# Mutating a minibinder against a DUF3263 protein

The target, a DUF3263 domain-containing protein from Amnibacterium flavum: MEDMLPPEELSLLTFQDTHPQHRGAKEAAIRTRFGIGSARFYQRVHSLVRRPDVVAEYPQLAFRILRLEESAEHRREERSRMRRVA

The starting minibinder, 72 residues long: SAEEDLERILRLVREAFRILYPLYMRIKERAAEEGEDSDEEKAEVDEIGDALDAIGAAAERLLRRERRRRRQ

Folding the sequences together gives this model.
Amino acid sequence: MEDMLPPEELSLLTFQDTHPQHRGAKEAAIRTRFGIGSARFYQRVHSLVRRPDVVAEYPQLAFRILRLEESAEHRREERSRMRRVA
Amino acid sequence: SAEEDLERILRLVREAFRILYPLYMRIKERAAEEGEDSDEEKAEVDEIGDALDAIGAAAERLLRRERRRRRQ
């Protein structure tokens, strides 16, 4: 059998790639579509894009998601810093 | 053929991303270990990623056109 990512796992990655911003509608869609909460969704996406077989097969997709994670972390740090300064 | 050449270009783009991903990860890991900002290095890698995305998109468009032409 070929080394292919299961359809559900690929769907997690493609959903993140096409819905990069977290908002209320995204959280509901994650629950409806995947049956999990947003925290679990992000944890699974984080793990998937670091698997060597996923990176080898979908390097562009993995790279884009890695950049999204970096951007989201930066925004959280800025919000936390601004609250403390105020 | 044009189709074969474009398919080769797309494979080269994929291979480039396979190289770019661990480069980006090493930059992140080094910065985290040293407590330093790596924004400039990451931005330079991002520029490479953006250029590769553009090359891939253009090659895909031409490939679709070539495939449609051959089927007619």

The site is helical. The target offers nonpolar surface at Val55, Pro59, Ala62, Phe63 and Leu66, alongside polar Gln60 and charged Arg50, Arg64, Arg67 and Glu70. Helix 1 of the binder covers most of the nonpolar surface, while helix 2 makes mainly polar contacts.

Every structure and outcome here is computed, and none has been confirmed by experiment. Each round mutates the best binder so far, called the reference, and is judged against it.

## The edges of the site

Problem 1. Identify the impact of Arg18 to Tyr on the binding strength of this binder.

Solution. Predicted binding strength decreases. Arg18 hydrogen-bonds to the backbone of target Ala56 and rests against that residue and Pro59. The variant cannot be placed reliably on the target, so its contacts are unknown. A rigid ring may be unable to reach the backbone as flexible arginine does. Arg18 stays.

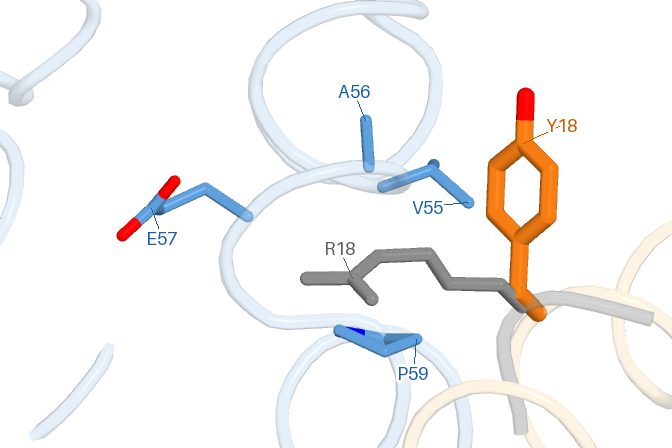
Arg18 to Tyr near target Val55, Ala56, Glu57 and Pro59, with the old side chain gray, the new one orange and target residues blue. These views use one predicted model apiece and draw its polar contacts as dashes; the text counts only contacts that most of the models share.

Problem 2. Does the Lys42 to Trp variant outperform the reference at binding?

Solution. No, it is predicted to underperform. Lys42 forms a salt bridge with target Glu70, which neutral tryptophan cannot do. Losing that charge pair is a plausible cause, although how the variant sits on the target is uncertain. Lys42 is retained.

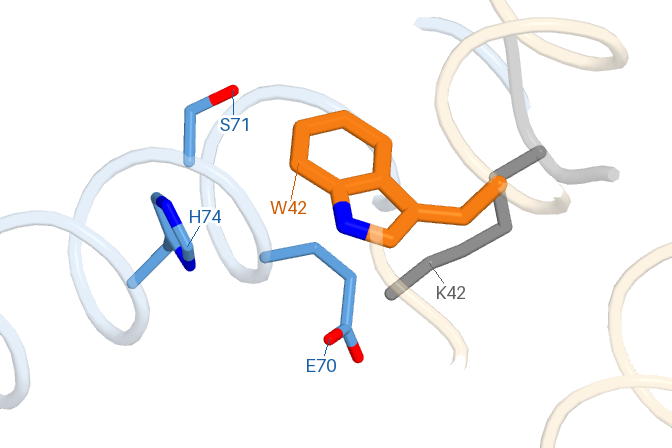
Lys42 to Trp, with target Glu70, Ser71 and His74.

## Around target Gln60 and Phe63

Problem 3. Does Phe17 to Leu make this a weaker binder of the target?

Solution. Yes, weaker in the prediction. Leucine touches the same target residues as phenylalanine: Pro59, Gln60 and Phe63. The differences appear on helix 2, where binder Val45 leaves target Phe63, and binder Asp53 loses its hydrogen bond to target Gln60 while gaining contact with Arg64. This suggests that position 17, on helix 1, influences how the neighboring helix sits. The reference stands.

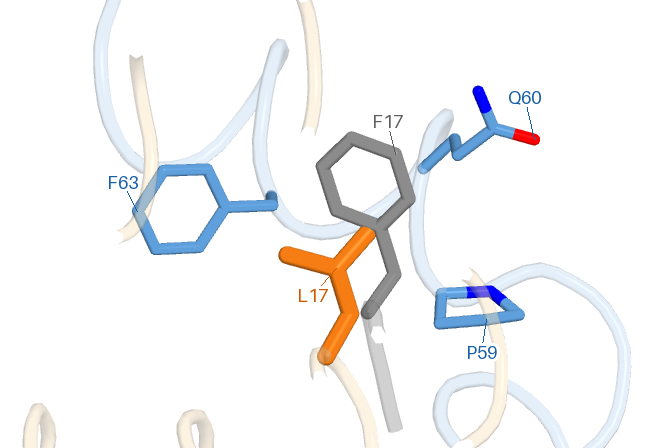
Phe17 to Leu, with target Pro59, Gln60 and Phe63.

Problem 4. Does the Gly56 to Ser variant bind less or more avidly than the reference?

Solution. More avidly, as modelled. Binder Gly56, on helix 2, has no stable contact with the target, whereas serine hydrogen-bonds to target Gln60. A small hydroxyl suits a glutamine amide, which can both donate and accept hydrogen bonds, and the added bond probably explains the gain. Ser56 joins the reference.

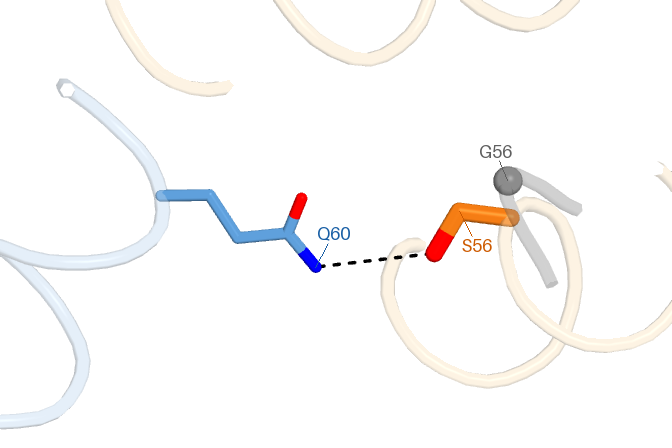
Gly56 to Ser, with target Gln60.

Problem 5. Does the Leu20 to Glu variant hold on to the target more tightly?

Solution. Seemingly not; its predicted grip loosens. Both side chains reach from helix 1 to lie against target Phe63, so the contact survives but its chemistry changes. A carboxylate is costly to withdraw from water and probably suits the nonpolar ring less well. Leu20 stays.

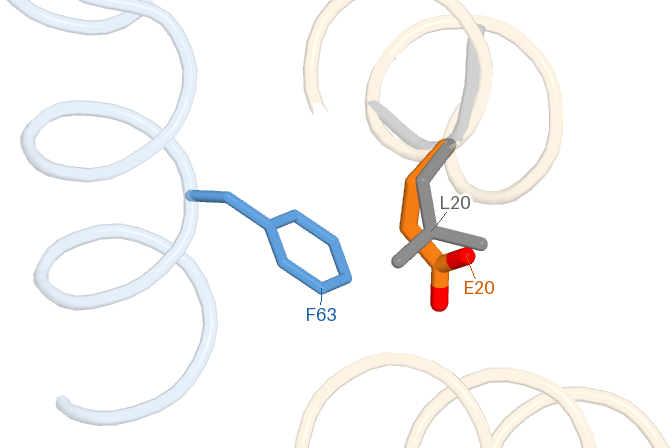
Leu20 to Glu, with target Phe63.

Problem 6. Identify the combined impact of Arg18 to Tyr and Gly49 to Met on binding strength.

Solution. Computed binding strength decreases sharply. The arginine that bonds to the backbone of target Ala56 is again removed, and a long side chain replaces Gly49, which only grazes target Phe63 and Arg67 from helix 2. No dependable arrangement of the complex emerges. Methionine might crowd the interface, but it is never tested alone. Neither mutation is kept.

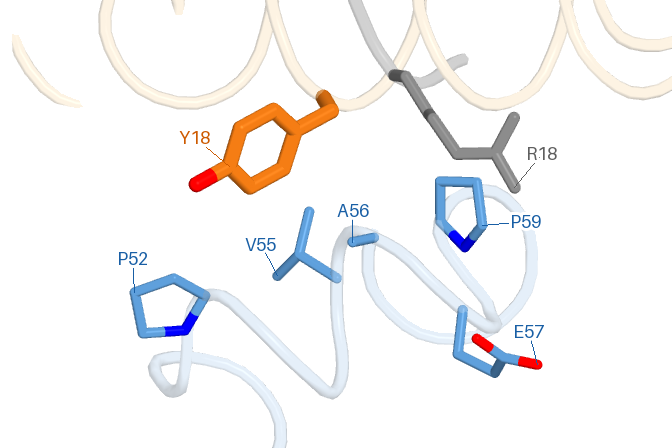
Arg18 to Tyr, with target Pro52, Val55, Ala56, Glu57 and Pro59.

Problem 7. Does the variant with Phe17 to Leu and Tyr24 to Lys outperform the reference?

Solution. No, it is expected to underperform. Tyr24, on helix 1, lies against target Phe63, Leu66 and Glu70. Lysine keeps the Leu66 contact and forms a salt bridge with Glu70, but leaves Phe63 and brings positive charge near target Arg67. Leu17 retains the partners of Phe17.

Elsewhere, binder Leu20 loses target Phe63, binder Asp46 approaches the like-charged target Glu70, and binder Asp53 again trades its bond to target Gln60 for contact with Arg64. Since Leu17 is already unfavorable alone, lysine's share is unclear. Both mutations are dropped.

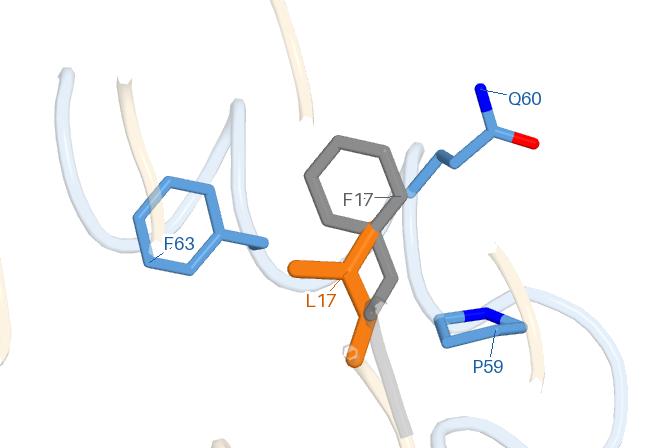
Phe17 to Leu, with target Pro59, Gln60 and Phe63.

Problem 8. Does Phe17 to Ser make this a weaker binder?

Solution. No, a stronger one, by prediction. Serine gives up target Phe63 but still touches Pro59 and Gln60. Meanwhile, the backbone of binder Leu52 gains a hydrogen bond to target Gln60, and binder Tyr24 and Asp53 gain contact with target Arg67 and Arg64, respectively. A small polar residue may let helix 2 settle around Gln60 in a way that the bulkier phenylalanine and leucine do not. Ser17 is carried forward with Ser56.

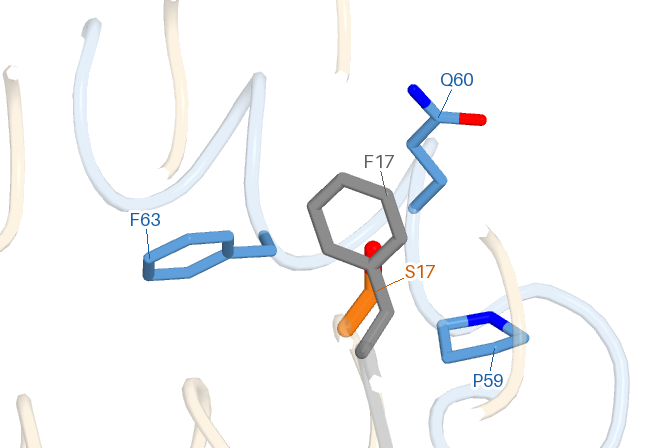
Phe17 to Ser, with target Pro59, Gln60 and Phe63.

## The charged residues and their neighbors

Problem 9. With Leu20 to Ile and Asp53 to Gln, does the variant bind less or more avidly than the reference?

Solution. Far less avidly, as computed. Ile20 preserves the contact with target Phe63. Asp53, on helix 2, hydrogen-bonds to target Gln60 and forms salt bridges with Arg64 and Arg67, whereas neutral glutamine touches and hydrogen-bonds to Arg64 alone. The bond from binder Leu52 to target Gln60 also disappears. The lost charge is a likely cause, though isoleucine may contribute. The reference is unchanged.

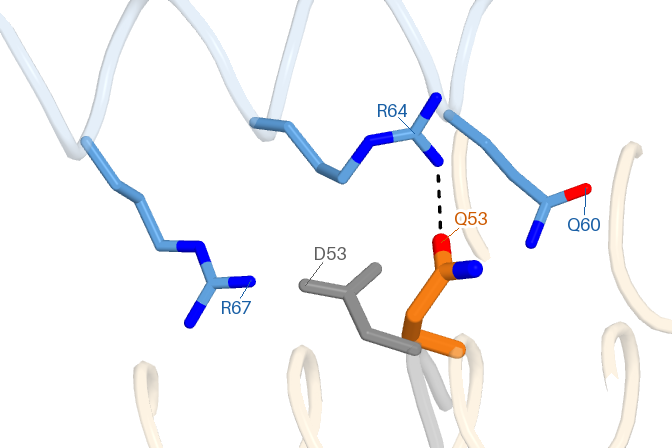
Asp53 to Gln, with target Gln60, Arg64 and Arg67.

Problem 10. Does the variant with Leu20 to Trp and Asp53 to Ala hold the target more tightly?

Solution. Seemingly not; its modelled grip loosens greatly. The variant's placement is too uncertain to reveal contacts. On chemical grounds, alanine cannot replace aspartate's bonds to target Gln60, Arg64 and Arg67, and tryptophan may be too large for leucine's place beside target Phe63. The effects cannot be separated, and both mutations are discarded.

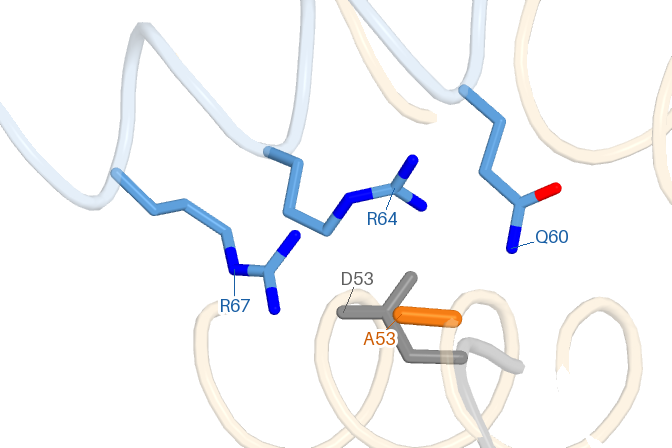
Asp53 to Ala, with the variant laid onto the earlier design's pose beside target Gln60, Arg64 and Arg67.

Problem 11. Identify the impact of Lys28 to Arg together with Lys42 to Gln.

Solution. Predicted binding strength decreases. On helix 1, Arg28 behaves like the lysine it replaces, pairing with target Glu70 while sitting near the positive target Arg50. On helix 2, Gln42 loses the salt bridge and scarcely reaches Glu70. Together with round 2, this suggests that charge at position 42 matters, although an effect of Arg28 is not excluded. Both lysines stay.

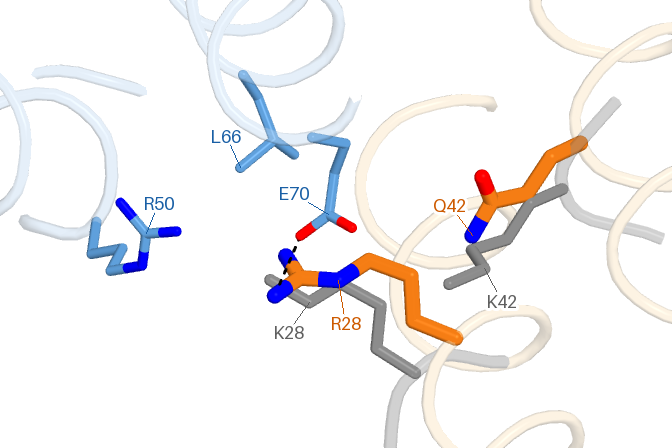
Lys28 to Arg and Lys42 to Gln, with target Arg50, Leu66 and Glu70.

Problem 12. Does the Ser17 to Leu variant outperform the reference at binding?

Solution. No, it underperforms in the prediction. Both residues touch target Pro59 and Gln60. With leucine, the backbone of binder Asp46 gains a hydrogen bond to target Arg67, but that of binder Leu52 loses its bond to target Gln60. In rounds 3 and 7, Leu17 also accompanies a lost bond between helix 2 and Gln60, which points to an indirect cost. Ser17 remains.

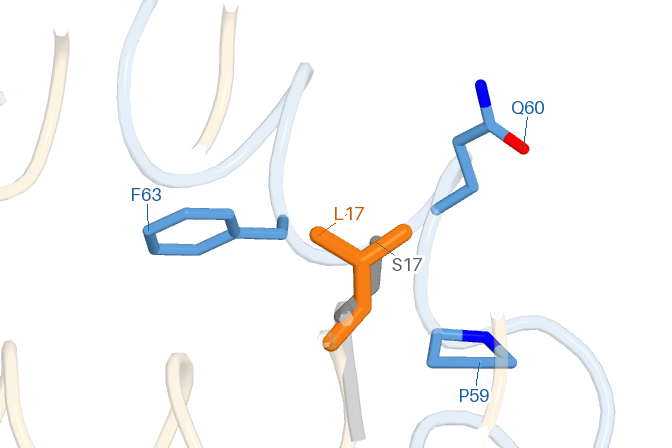
Ser17 to Leu, with target Pro59, Gln60 and Phe63.

## Around target Leu66 and Arg67

Problem 13. Do Tyr24 to Phe and Asp46 to Ser make this a weaker binder?

Solution. No, it is predicted to be stronger. Lacking the hydroxyl, Phe24 still lies against target Phe63, Leu66 and Glu70 but no longer touches Arg67. Ser46, on helix 2, merely brushes target Arg67, with which aspartate forms a salt bridge. These lost contacts do not explain the gain, and neither mutation can be credited alone. Both enter the reference.

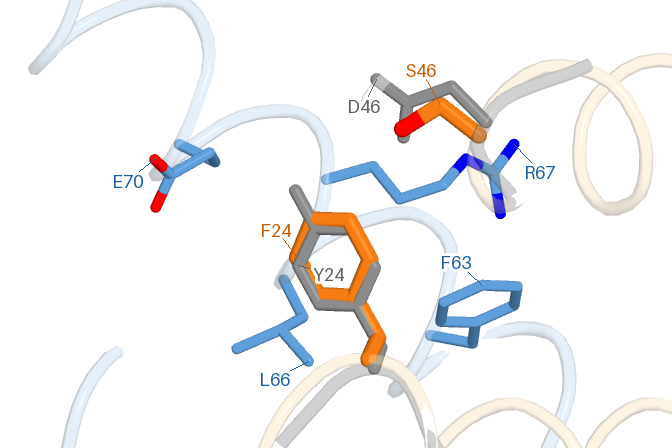
Tyr24 to Phe and Asp46 to Ser, with target Phe63, Leu66, Arg67 and Glu70.

Problem 14. Does the Asp53 to Leu variant bind less or more avidly than the reference?

Solution. Far less avidly, by prediction. Leucine nestles against target Gln60, Phe63 and Arg64, but cannot make the hydrogen bond to Gln60 or the salt bridges to Arg64 and Arg67. Target Gln60 also loses its contact with binder Ser17 and its bond to binder Leu52. A new hydrogen bond from binder Arg14 to the backbone of target Glu57 evidently does not compensate. This round isolates position 53 and supports the inference that it needs the carboxylate. Asp53 stays.

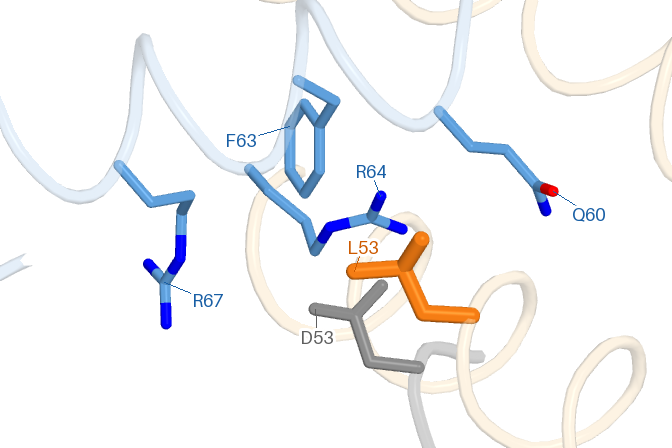
Asp53 to Leu, with target Gln60, Phe63, Arg64 and Arg67.

Problem 15. Does the variant with Met25 to Gln and Val45 to Leu hold on more tightly?

Solution. Seemingly not; its computed grip stays similar. Glutamine, close to methionine in length, maintains the contact from helix 1 to target Leu66. On helix 2, valine and leucine alike only skim target Phe63. Both positions appear tolerant, though opposing effects could cancel. The pair is not adopted.

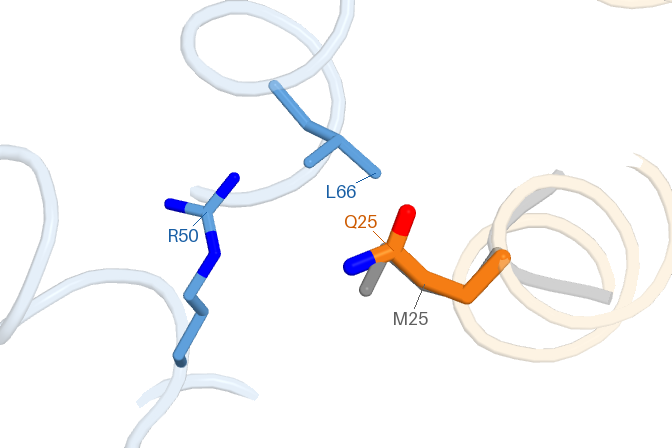
Met25 to Gln, with target Arg50 and Leu66.

Problem 16. Identify the impact of Asp50 to Asn on binding strength.

Solution. Predicted binding strength is essentially unaffected. Binder Asp50, on helix 2, forms a salt bridge with target Arg67, and the similarly shaped asparagine substitutes a hydrogen bond. A neutral partner may suffice because binder Asp53 also offers that arginine a negative charge. The reference keeps Asp50.

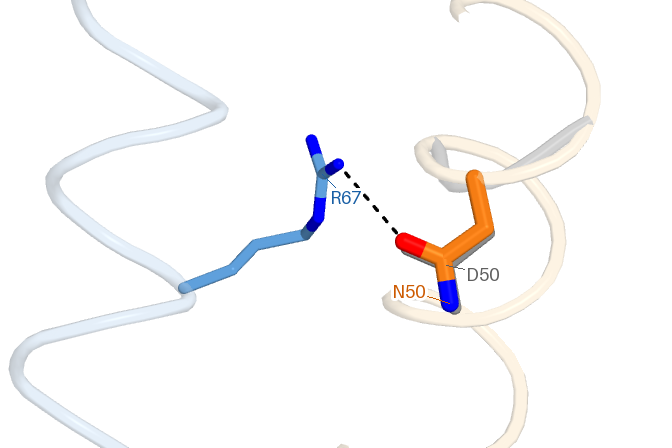
Asp50 to Asn, with target Arg67.

## The whole interface

The best design comes from round 13 and combines Phe17 to Ser, Tyr24 to Phe, Asp46 to Ser and Gly56 to Ser. It is predicted to bind far better than the starting design.

Its sequence: SAEEDLERILRLVREASRILYPLFMRIKERAAEEGEDSDEEKAEVSEIGDALDAISAAAERLLRRERRRRRQ

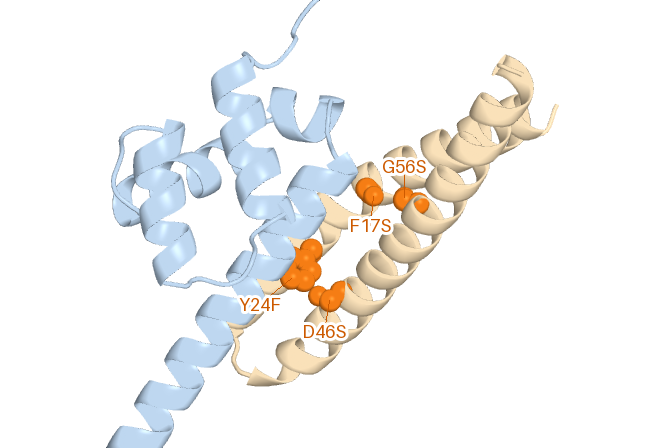
The final complex, with the target pale blue, the binder pale orange and side chains that differ from the start as orange spheres.

The predictions favor a polar network around target Gln60, Arg64 and Arg67. The clearest preference is for aspartate at binder position 53, since every variant lacking it fares far worse. Serine at 56 adds a bond to target Gln60, and serine at 17 seems to leave room for the network to form.

Over target Phe63 and Leu66, the favored design places nonpolar and aromatic side chains: Leu20, Phe24 and Tyr21, the last never varied. At the edges, the predictions favor binder Arg18 against the backbone of target Ala56 and binder Lys42 opposite target Glu70. They disfavor leucine at binder position 17, tyrosine at 18, glutamate at 20, and loss of charge at 42 or 53. Salt bridges appear to differ in value: binder position 50 tolerates a neutral amide, and position 46 accepts serine, at least alongside Phe24.